The target is calcyclin-binding protein from Hydra vulgaris. The site lies toward its C-terminal end, where helices present a strip of methionine, isoleucine and leucine side chains bordered by charged and polar residues.

Target sequence: MTSDSLIENLSADLQEFELLMQTATRPNVKDFLHNKLSEIKVNIEKLEKAKLASQTQTDEVAVKSTLYTTKISQYGWDESSKFVRLYVTIPQIENLREDQISCEFTSTSVKFIAQNHLNKNHLLQIVGLAYSIVPKESTCKIKSGNVVISMKKDKEGRTWGNVTAVERKEKEAKDSKLNSKDMDSSDPQAGIMNLMKKMYDEGDDDMKRMIKKTWYESQQKQKEGGGL

Starting minibinder, 90 residues long: QSKYFSFPFLRFKNEKTAEKLLEDIEEFVKNLSEKYGYPNIRVEEVKKDGFVYLRLELHDMEGFSEEQIKQAKFYADILYKIMKFNAERS

Folding the sequences together gives this model.
């Protein structure tokens, strides 16, 4: 609520500073704006992390029970080409009835609740997954002493590396510092060329002709618009 | 600035042809927005009366510069031409 309002205000400030940066011409002004943009982005990230932690606490209150709800903040995990699996240790969880357990998925979140177990409720909630999942192919299985949550990746073969979007953004920021020296090798021009080359190699004579024509025309359009 | 831009629907008579095309372009389409930071390109699929209709769309354009949008439309136009060719021969 208050943190949501702050995030909205900072995001609006960020957008206005970005517009100002696009029109700024003086080097000292550009440097100031760049530094301010970085500061605002960091503050937004801090507030988003705090909101996620606060959301977990707030969602604890939303559980329908008079018992205290403990939030599960630690879990094991791994991934395969098709799934991301969470491993949550909850002693004696296999003794619960199915009506005491719920596991709800969205394309970007998971919510696991175990009600009335060892004098408390247990909540695991992740609101921002690193990438999208397919809810109807995602499952939750109870085993002796643990819960296995299998989330079907929406893109088979995509490596998540982390469970949450926050962790991914933090890792990408660190990797960007180490590998930011040359992102040109993965630019979209190379991507479209690779796609067209693949289709050319696999296509019949008509496809090959269309690919050549499309490429030639796109290059001529870029030359004519070279005043970019 | 427009929030959204779409190309015309393309009708595929052969579902396998449409599925093959989607598989071929999927990595590039996802990378364009998720990895390269351009406006989000999507392909909408509608199945009706034994035909498959695909529509290429650009989303979230208001968050990008005019130059970024121009580049995204350039790549989208290339994709559209490829998709149209495959639809016409399906």
């Amino acid at each position: 609520m208050t943190s949501d309002s702050l995030i909205e205000n900072l995001s609006a400030d960020l957008q206005e500073f970005e517009l100002l940066m696009q029109t700024a011409t003086r080097p000292n002004v550009k440097d100031f704006l760049h530094n301010k943009l970085s500061e605002i982005k960091v503050n937004i990230e801090k507030l988003e992390k705090a909101k996620l932690a606060s959301q977990t606490q707030t969602d604890e209150v939303a559980v329908k029970s008079t018992l205290y709800t403990t939030k599960i903040s630690q879990y094991g995990w791994d991934e395969s080409s098709k799934f991301v699996r969470l491993y949550v240790t909850i002693p004696q969880i296999e003794n619960l009835r199915e009506d005491q357990i719920s596991c709800e998925f969205t394309s970007t979140s998971v919510k696991f609740i175990a009600q009335n177990h060892l004098n408390k409720n247990h909540l695991l909630q992740i609101v921002g997954l690193a990438y999208s999942i397919v809810p109807k192919e995602s499952t939750c299985k109870i085993k002796s002493g643990n819960v296995v949550i299998s989330m079907k990746k929406d893109k088979e073969g995509r490596t998540w590396g982390n469970v949450t979007a926050v962790e991914r953004k933090e890792k990408e920021a660190k990797d960007s510092k180490l590998n930011s020296k040359d992102m040109d090798s993965s630019d979209p021009q190379a991507g479209i060329m690779n796609l067209m080359k693949k289709m050319y190699d696999e296509g019949d004579d008509d496809m090959k002709r269309m690919i050549k024509k499309t490429w030639y025309e796109s290059q001529q359009k870029q030359k004519e618009g070279g005043g970019l | 600035q427009s929030k959204y831009f779409s190309f015309p629907f393309l009708r595929f008579k052969n579902e396998k042809t449409a599925e093959k095309l989607l598989e071929d372009i999927e990595e590039f389409v996802k990378n364009l927005s998720e990895k390269y930071g351009y406006p989000n390109i999507r392909v909408e699929e509608v199945k009706k009366d034994g035909f498959v209709y695909l529509r290429l769309e650009l989303h979230d354009m208001e968050g990008f510069s005019e130059e970024q949008i121009k580049q995204a439309k350039f790549y989208a136009d290339i994709l559209y031409k490829i998709m149209k060719f495959n639809a016409e021969r399906s």

Nothing here has been measured in an assay; all structures and effects on binding are computed.

The binder meets the site with two helices. On the first, Ile25, Phe28, Leu32 and Tyr36 cover the target's stretch from Ser186 to Leu195, while Lys20 and Asp24 form salt bridges with target Glu202 and Lys198. On the second, Phe74, Tyr75, Ile78, Ile82 and Phe85 supply the packing, and Lys81 and Arg89 pair with target Glu217 and Asp204. Each step makes one or two replacements in the working design, the best binder so far, and is judged against it.

We begin with Y36F, and the resulting binder is predicted to be a comparable hit to the starting design. On the binder's first helix, phenylalanine rests against target Ser186, Asp187 and Pro188 just as tyrosine does, although the pose shifts. The hydroxyl seems to add little, and Tyr36 stays.

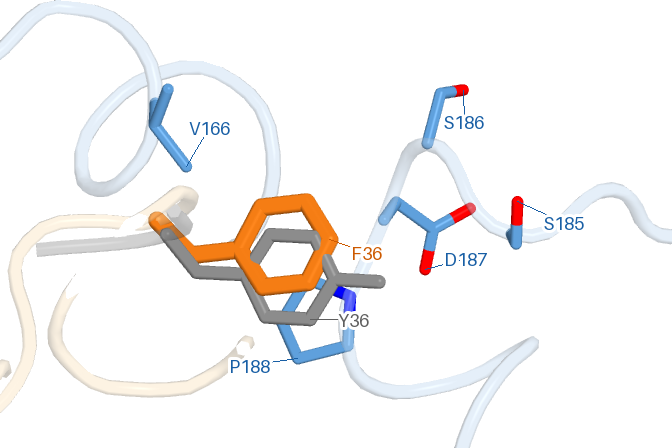
Y36F beside target Ser185, Ser186, Asp187 and Pro188, with the old side chain in gray, the new one in orange and target residues in blue. Here and below, any dashes link polar atoms that lie close in one sampled model; the text goes by what most predictions agree on, which may be fewer bonds.

Adding E34G to the binder is expected to make binding no different. Neither glutamate nor glycine at this first-helix position keeps a contact with the target. Glycine generally destabilizes helices, but no clear cost shows here. The working design is unchanged.

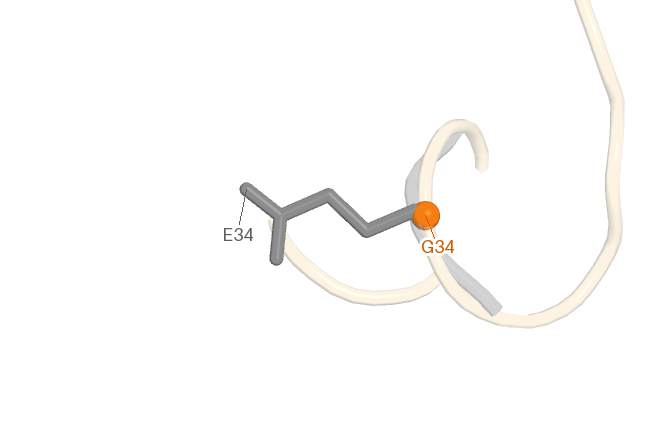
E34G, with no target residue near enough to draw.

Taken alone, the K30F variant may well bind the target more tightly than the working design, according to the prediction. Position 30 is also on the first helix, and neither side chain holds a lasting contact with the target. The pose shifts, but the contacts do not explain the gain. K30F is carried forward.

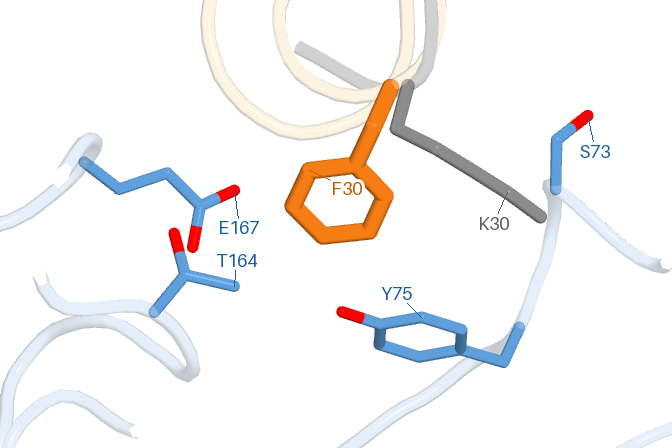
K30F with target Ser73, Tyr75, Thr164 and Glu167.

Together, the I25F and F74W replacements enhance predicted affinity for the target. On the binder's first helix, Phe25 keeps isoleucine's contact with target Leu195 and also reaches Met199. On the second, Trp74 retains the packing against target Ser218 and Gln222, adds Trp215, and forms a hydrogen bond to the Ser218 backbone. Binder Gln71 also gains a hydrogen bond to target Gln222.

Larger aromatic side chains plausibly cover more of this hydrophobic surface, and tryptophan has a ring NH donor that phenylalanine lacks. Since the replacements come as a pair, neither can claim the gain alone. Both join the working design.

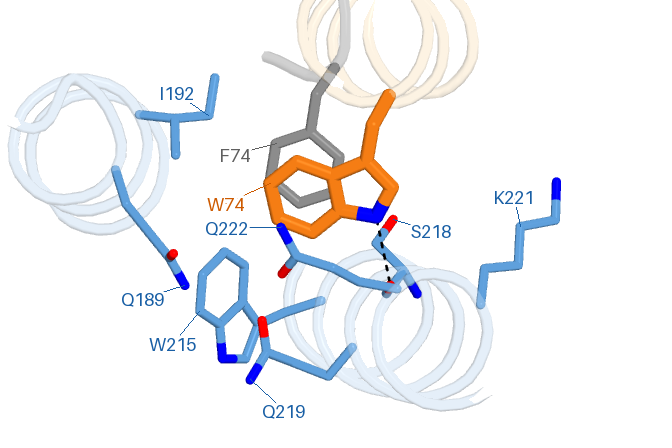
F74W among target Gln189, Ile192, Trp215, Ser218 and Gln222.

In the model, K20E with R89Q appears to compromise binding severely. Binder Lys20 and Arg89, one on each helix, lose their salt bridges to target Glu202 and Asp204, and neither new residue finds a steady partner. Two like-charge approaches also disappear, binder Lys20 to target Lys198 and binder Asp24 to target Glu202, but that relief is apparently too little. Positive charge facing these acidic residues probably matters at one or both positions. The pair is discarded.

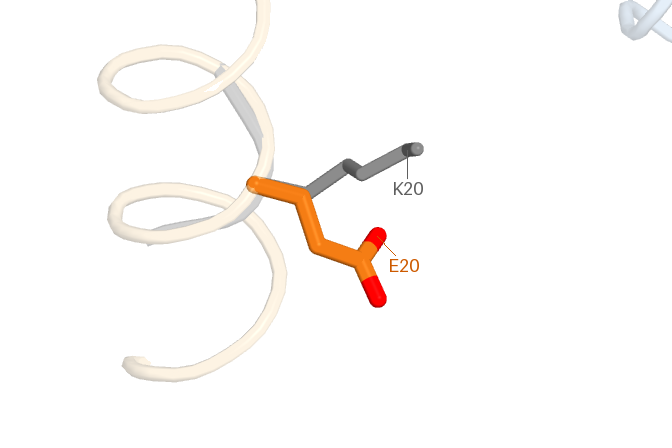
K20E, with no target residue within drawing range.

The binder with F28M is a weaker predicted hit than the working design. By now Phe28, on the first helix, lies against target Gly191 and Ile192, and methionine touches the same residues. In the shifted pose, binder Leu79 reaches target Ile192, but binder Leu32 leaves target Pro188 and binder Gln71 loses its hydrogen bond. Because glycine has no side chain, it leaves a shallow patch that may suit a flat ring better than a flexible chain. Phe28 is retained.

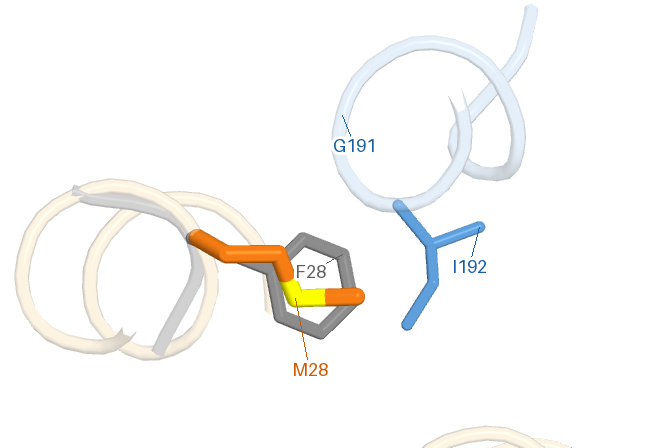
F28M next to target Gly191 and Ile192.

Adding Y75F and N86S should leave computed binding about the same. Both sit on the binder's second helix. Phe75 preserves tyrosine's packing against target Pro188, Gln189 and Ile192 but gives up the hydrogen bond to the Gln189 backbone. Residue 86 only grazes target Met207 in either form, and binder Leu32 slips off target Pro188. The lost hydrogen bond therefore looks dispensable, though neither replacement is adopted.

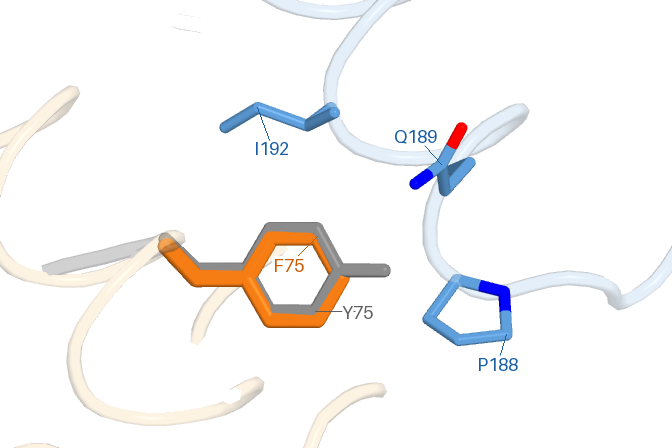
Y75F with target Pro188, Gln189 and Ile192.

As modelled, the variant carrying D77W and K81Q may well bind the target as tightly as the working design. On the binder's second helix, Asp77 and Lys81 form salt bridges with target Lys221 and Glu217, and both bridges are lost. Trp77 instead lies across target Glu217, Ser218, Lys221 and Leu228, while Gln81 keeps lysine's contact with target Thr214. New packing may roughly repay the lost charge pairing. The working design stays as it is.

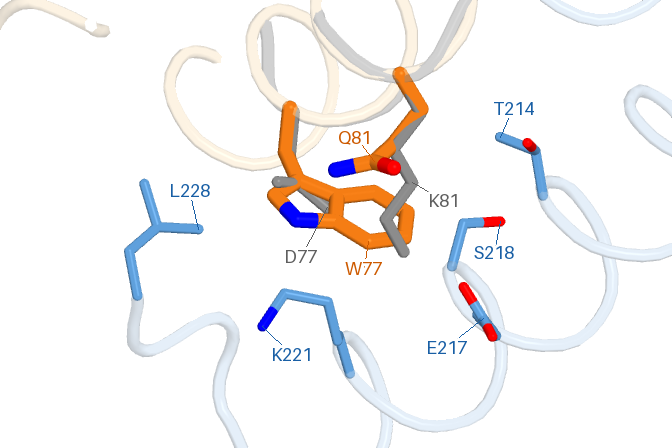
D77W and K81Q alongside target Thr214, Glu217, Ser218, Lys221 and Leu228.

The K20R and F28Y replacements together reduce predicted affinity. Binder Arg20 is still positive, yet it does not keep lysine's salt bridge to target Glu202. Binder Tyr28 holds on to target Gly191 and Ile192, adds Leu195, and makes a hydrogen bond to the Pro188 backbone. As with F28M, the binder's Leu79 gains a contact while its Leu32 and Gln71 lose theirs. The cost could come from the missing bridge, from accommodating the hydroxyl, or from both, and neither replacement is kept.

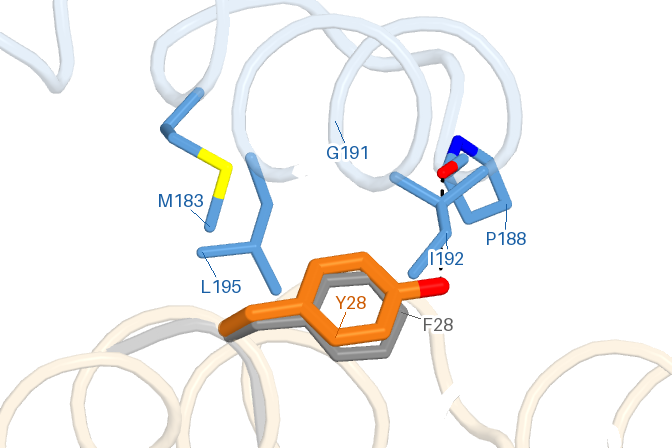
F28Y near target Met183, Pro188, Gly191, Ile192 and Leu195.

By the calculation, A76F appears to be neutral. Although its neighbors on the second helix touch the target, position 76 makes no persistent contact as either alanine or phenylalanine. The extra ring seems to have no target surface to cover, and Ala76 remains.

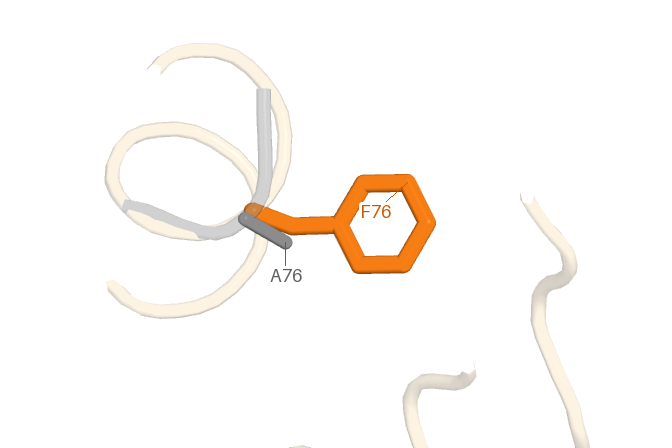
A76F, with no target residue close enough to be shown.

The binder with L32V and R89E is predicted to be a far weaker hit than the working design. Beforehand, binder Leu32 touches target Pro188 and binder Arg89 pairs with target Asp204. The variant cannot be placed reliably on the target, so its contacts are unknown. Glutamate would plausibly be repelled by Asp204, while valine is shorter than leucine and less suited to a helix. Both replacements are dropped.

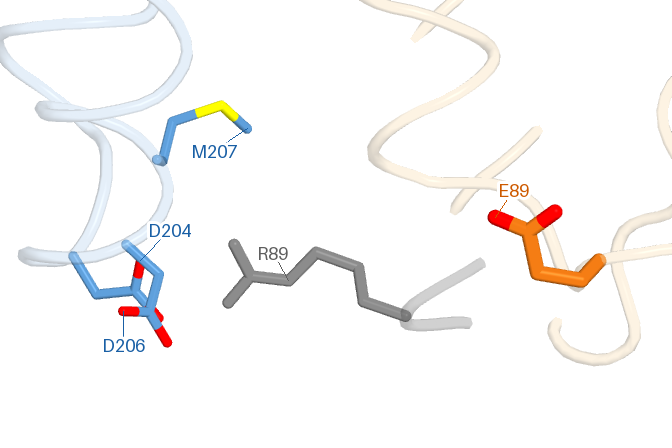
R89E laid onto the working design's pose, beside target Asp204, Asp206 and Met207.

Adding F28Y and I78F is expected to make binding much weaker. Binder Tyr28 again adds target Leu195 to its contacts with Gly191 and Ile192. In the middle of the second helix, Ile78 sits against target Ile192, Met196 and Ser218; phenylalanine trades Ser218 for Thr214 and Trp215. As the pose shifts, the binder loses its Leu32 packing, its Gln71 hydrogen bond and its Lys81 salt bridge. The added bulk may disturb the fit of the helices, though the two effects cannot be separated. The pair is set aside.

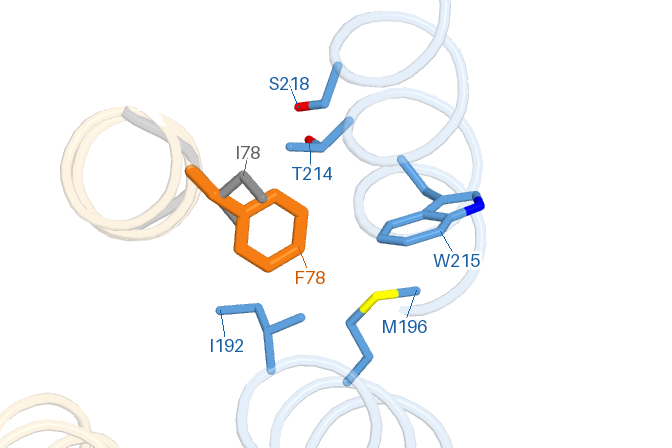
I78F among target Ile192, Met196, Thr214, Trp215 and Ser218.

Taken alone, the E34M variant may well match the working design in predicted binding. Where binder Glu34 has no regular partner, methionine touches target Ser73, outside the main site. A nonpolar chain meeting a small polar residue probably offers little, and Glu34 stays.

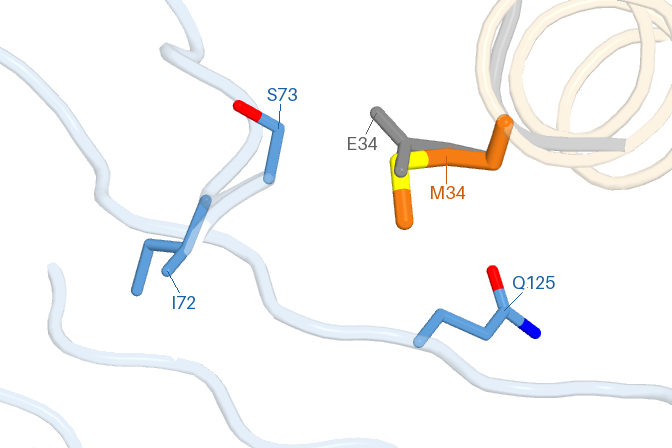
E34M with target Ile72, Ser73 and Gln125.

The I78R and I82L replacements sharply reduce modelled affinity. Binder Arg78 keeps target Met196 and Ser218, adds Thr214, and forms hydrogen bonds to Ser218 and the Thr214 backbone, but it leaves Ile192. One turn along, binder Leu82 retains target Met199, Met210 and Ile211 and adds Met196. Elsewhere, the binder's Gln71 hydrogen bond and Asp77 salt bridge disappear. A likely reading is that the new hydrogen bonds cannot pay for placing a charge in a hydrophobic seam, although leucine's different shape may contribute. Both isoleucines are retained.

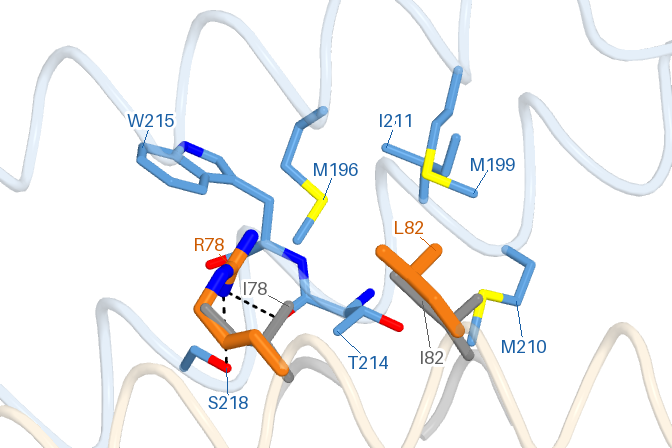
I78R and I82L with target Met196, Met199, Met210, Ile211, Thr214 and Ser218.

In the prediction, Y36W with Y75I appears to boost binding. Binder Trp36 keeps tyrosine's contacts with target Ser186, Asp187 and Pro188, extends to Ser185 and Gly191, and forms a hydrogen bond to the Ser185 backbone. Binder Ile75 loses tyrosine's packing and hydrogen bond at target Gln189 and only brushes Pro188 and Ile192. Meanwhile, binder Trp74 gains target Gln189 and Ile192, and binder Phe28 regains target Leu195.

The broader ring at 36 may fit the target's loop better, and the smaller residue at 75 may give the binder's Trp74 room to settle. Neither effect is tested alone. Both replacements are carried forward.

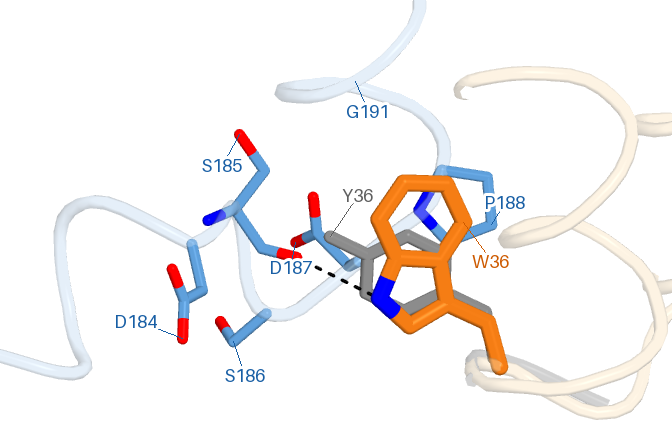
Y36W beside target Asp184, Ser185, Ser186, Asp187, Pro188 and Gly191.

The binder with F5M and R55F is computed to be a comparable hit to the working design. Position 5, in a binder loop, has no stable target contact before or after. On the third strand, Arg55 has none either, and phenylalanine merely skims target Lys49. Both seem too peripheral to matter, and neither is adopted.

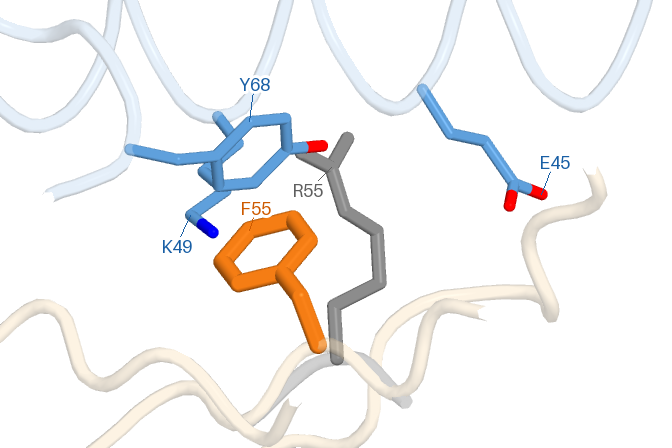
R55F near target Glu45, Lys49 and Tyr68.

Adding S6G and E44Q should make predicted binding no different. Binder position 6 lies in a loop and position 44 on the second strand, and neither engages the target consistently in either form. That probably explains why added flexibility and a lost charge have so little effect. The working design is left unchanged.

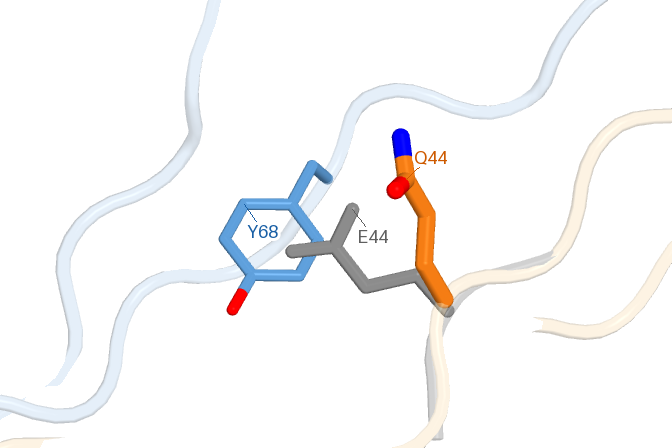
E44Q with target Tyr68.

The best design overall carries I25F, K30F, Y36W, F74W and Y75I. It is predicted to bind far better than the starting binder, and its interface is modelled with confidence.

Final sequence: QSKYFSFPFLRFKNEKTAEKLLEDFEEFVFNLSEKWGYPNIRVEEVKKDGFVYLRLELHDMEGFSEEQIKQAKWIADILYKIMKFNAERS

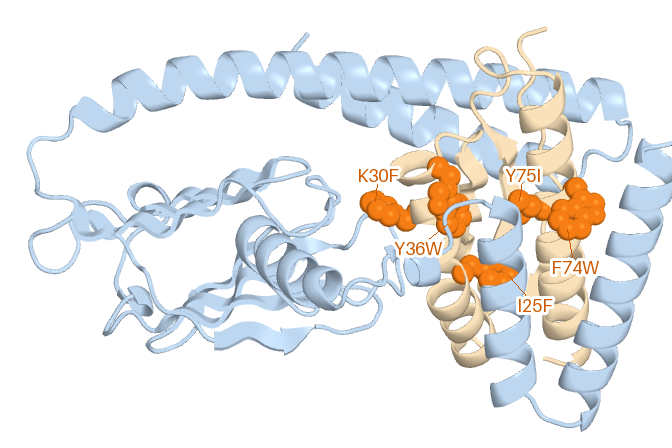
The whole final complex, with the target in pale blue, the binder in pale orange and the side chains that differ from the start as orange spheres.

For this target, the predictions favor two helices with a hydrophobic face rich in aromatic residues. On the binder's first helix, that means Phe25 over target Leu195 and Met199, Phe28 over Gly191 and Ile192, and Trp36 along Ser185 to Pro188. On the second, it means Trp74 reaching target Ile192, Trp215 and Ser218, with the smaller Ile75 beside it. The gains at 25 and 74, and at 36 and 75, are supported only as pairs. Binder Phe30 is favored too, for reasons the contacts do not reveal.

Along the hydrophobic seam, the favored design keeps Ile78 and Ile82 against target Met196, Met199 and Met210, with its untested Phe85 extending the packing to target Met207. At the edges, it keeps the positive Lys20 and Arg89 opposite target Glu202 and Asp204.

The predictions argue against methionine at binder position 28. On the evidence of paired replacements, they also discourage tyrosine there, a ring or a charge at 78, and giving up the salt bridges at 20 and 89. The changes tried in the binder's loops and strands bring no clear benefit. Because the pose shifts readily, a new contact is best judged together with what the rest of the interface gains or loses.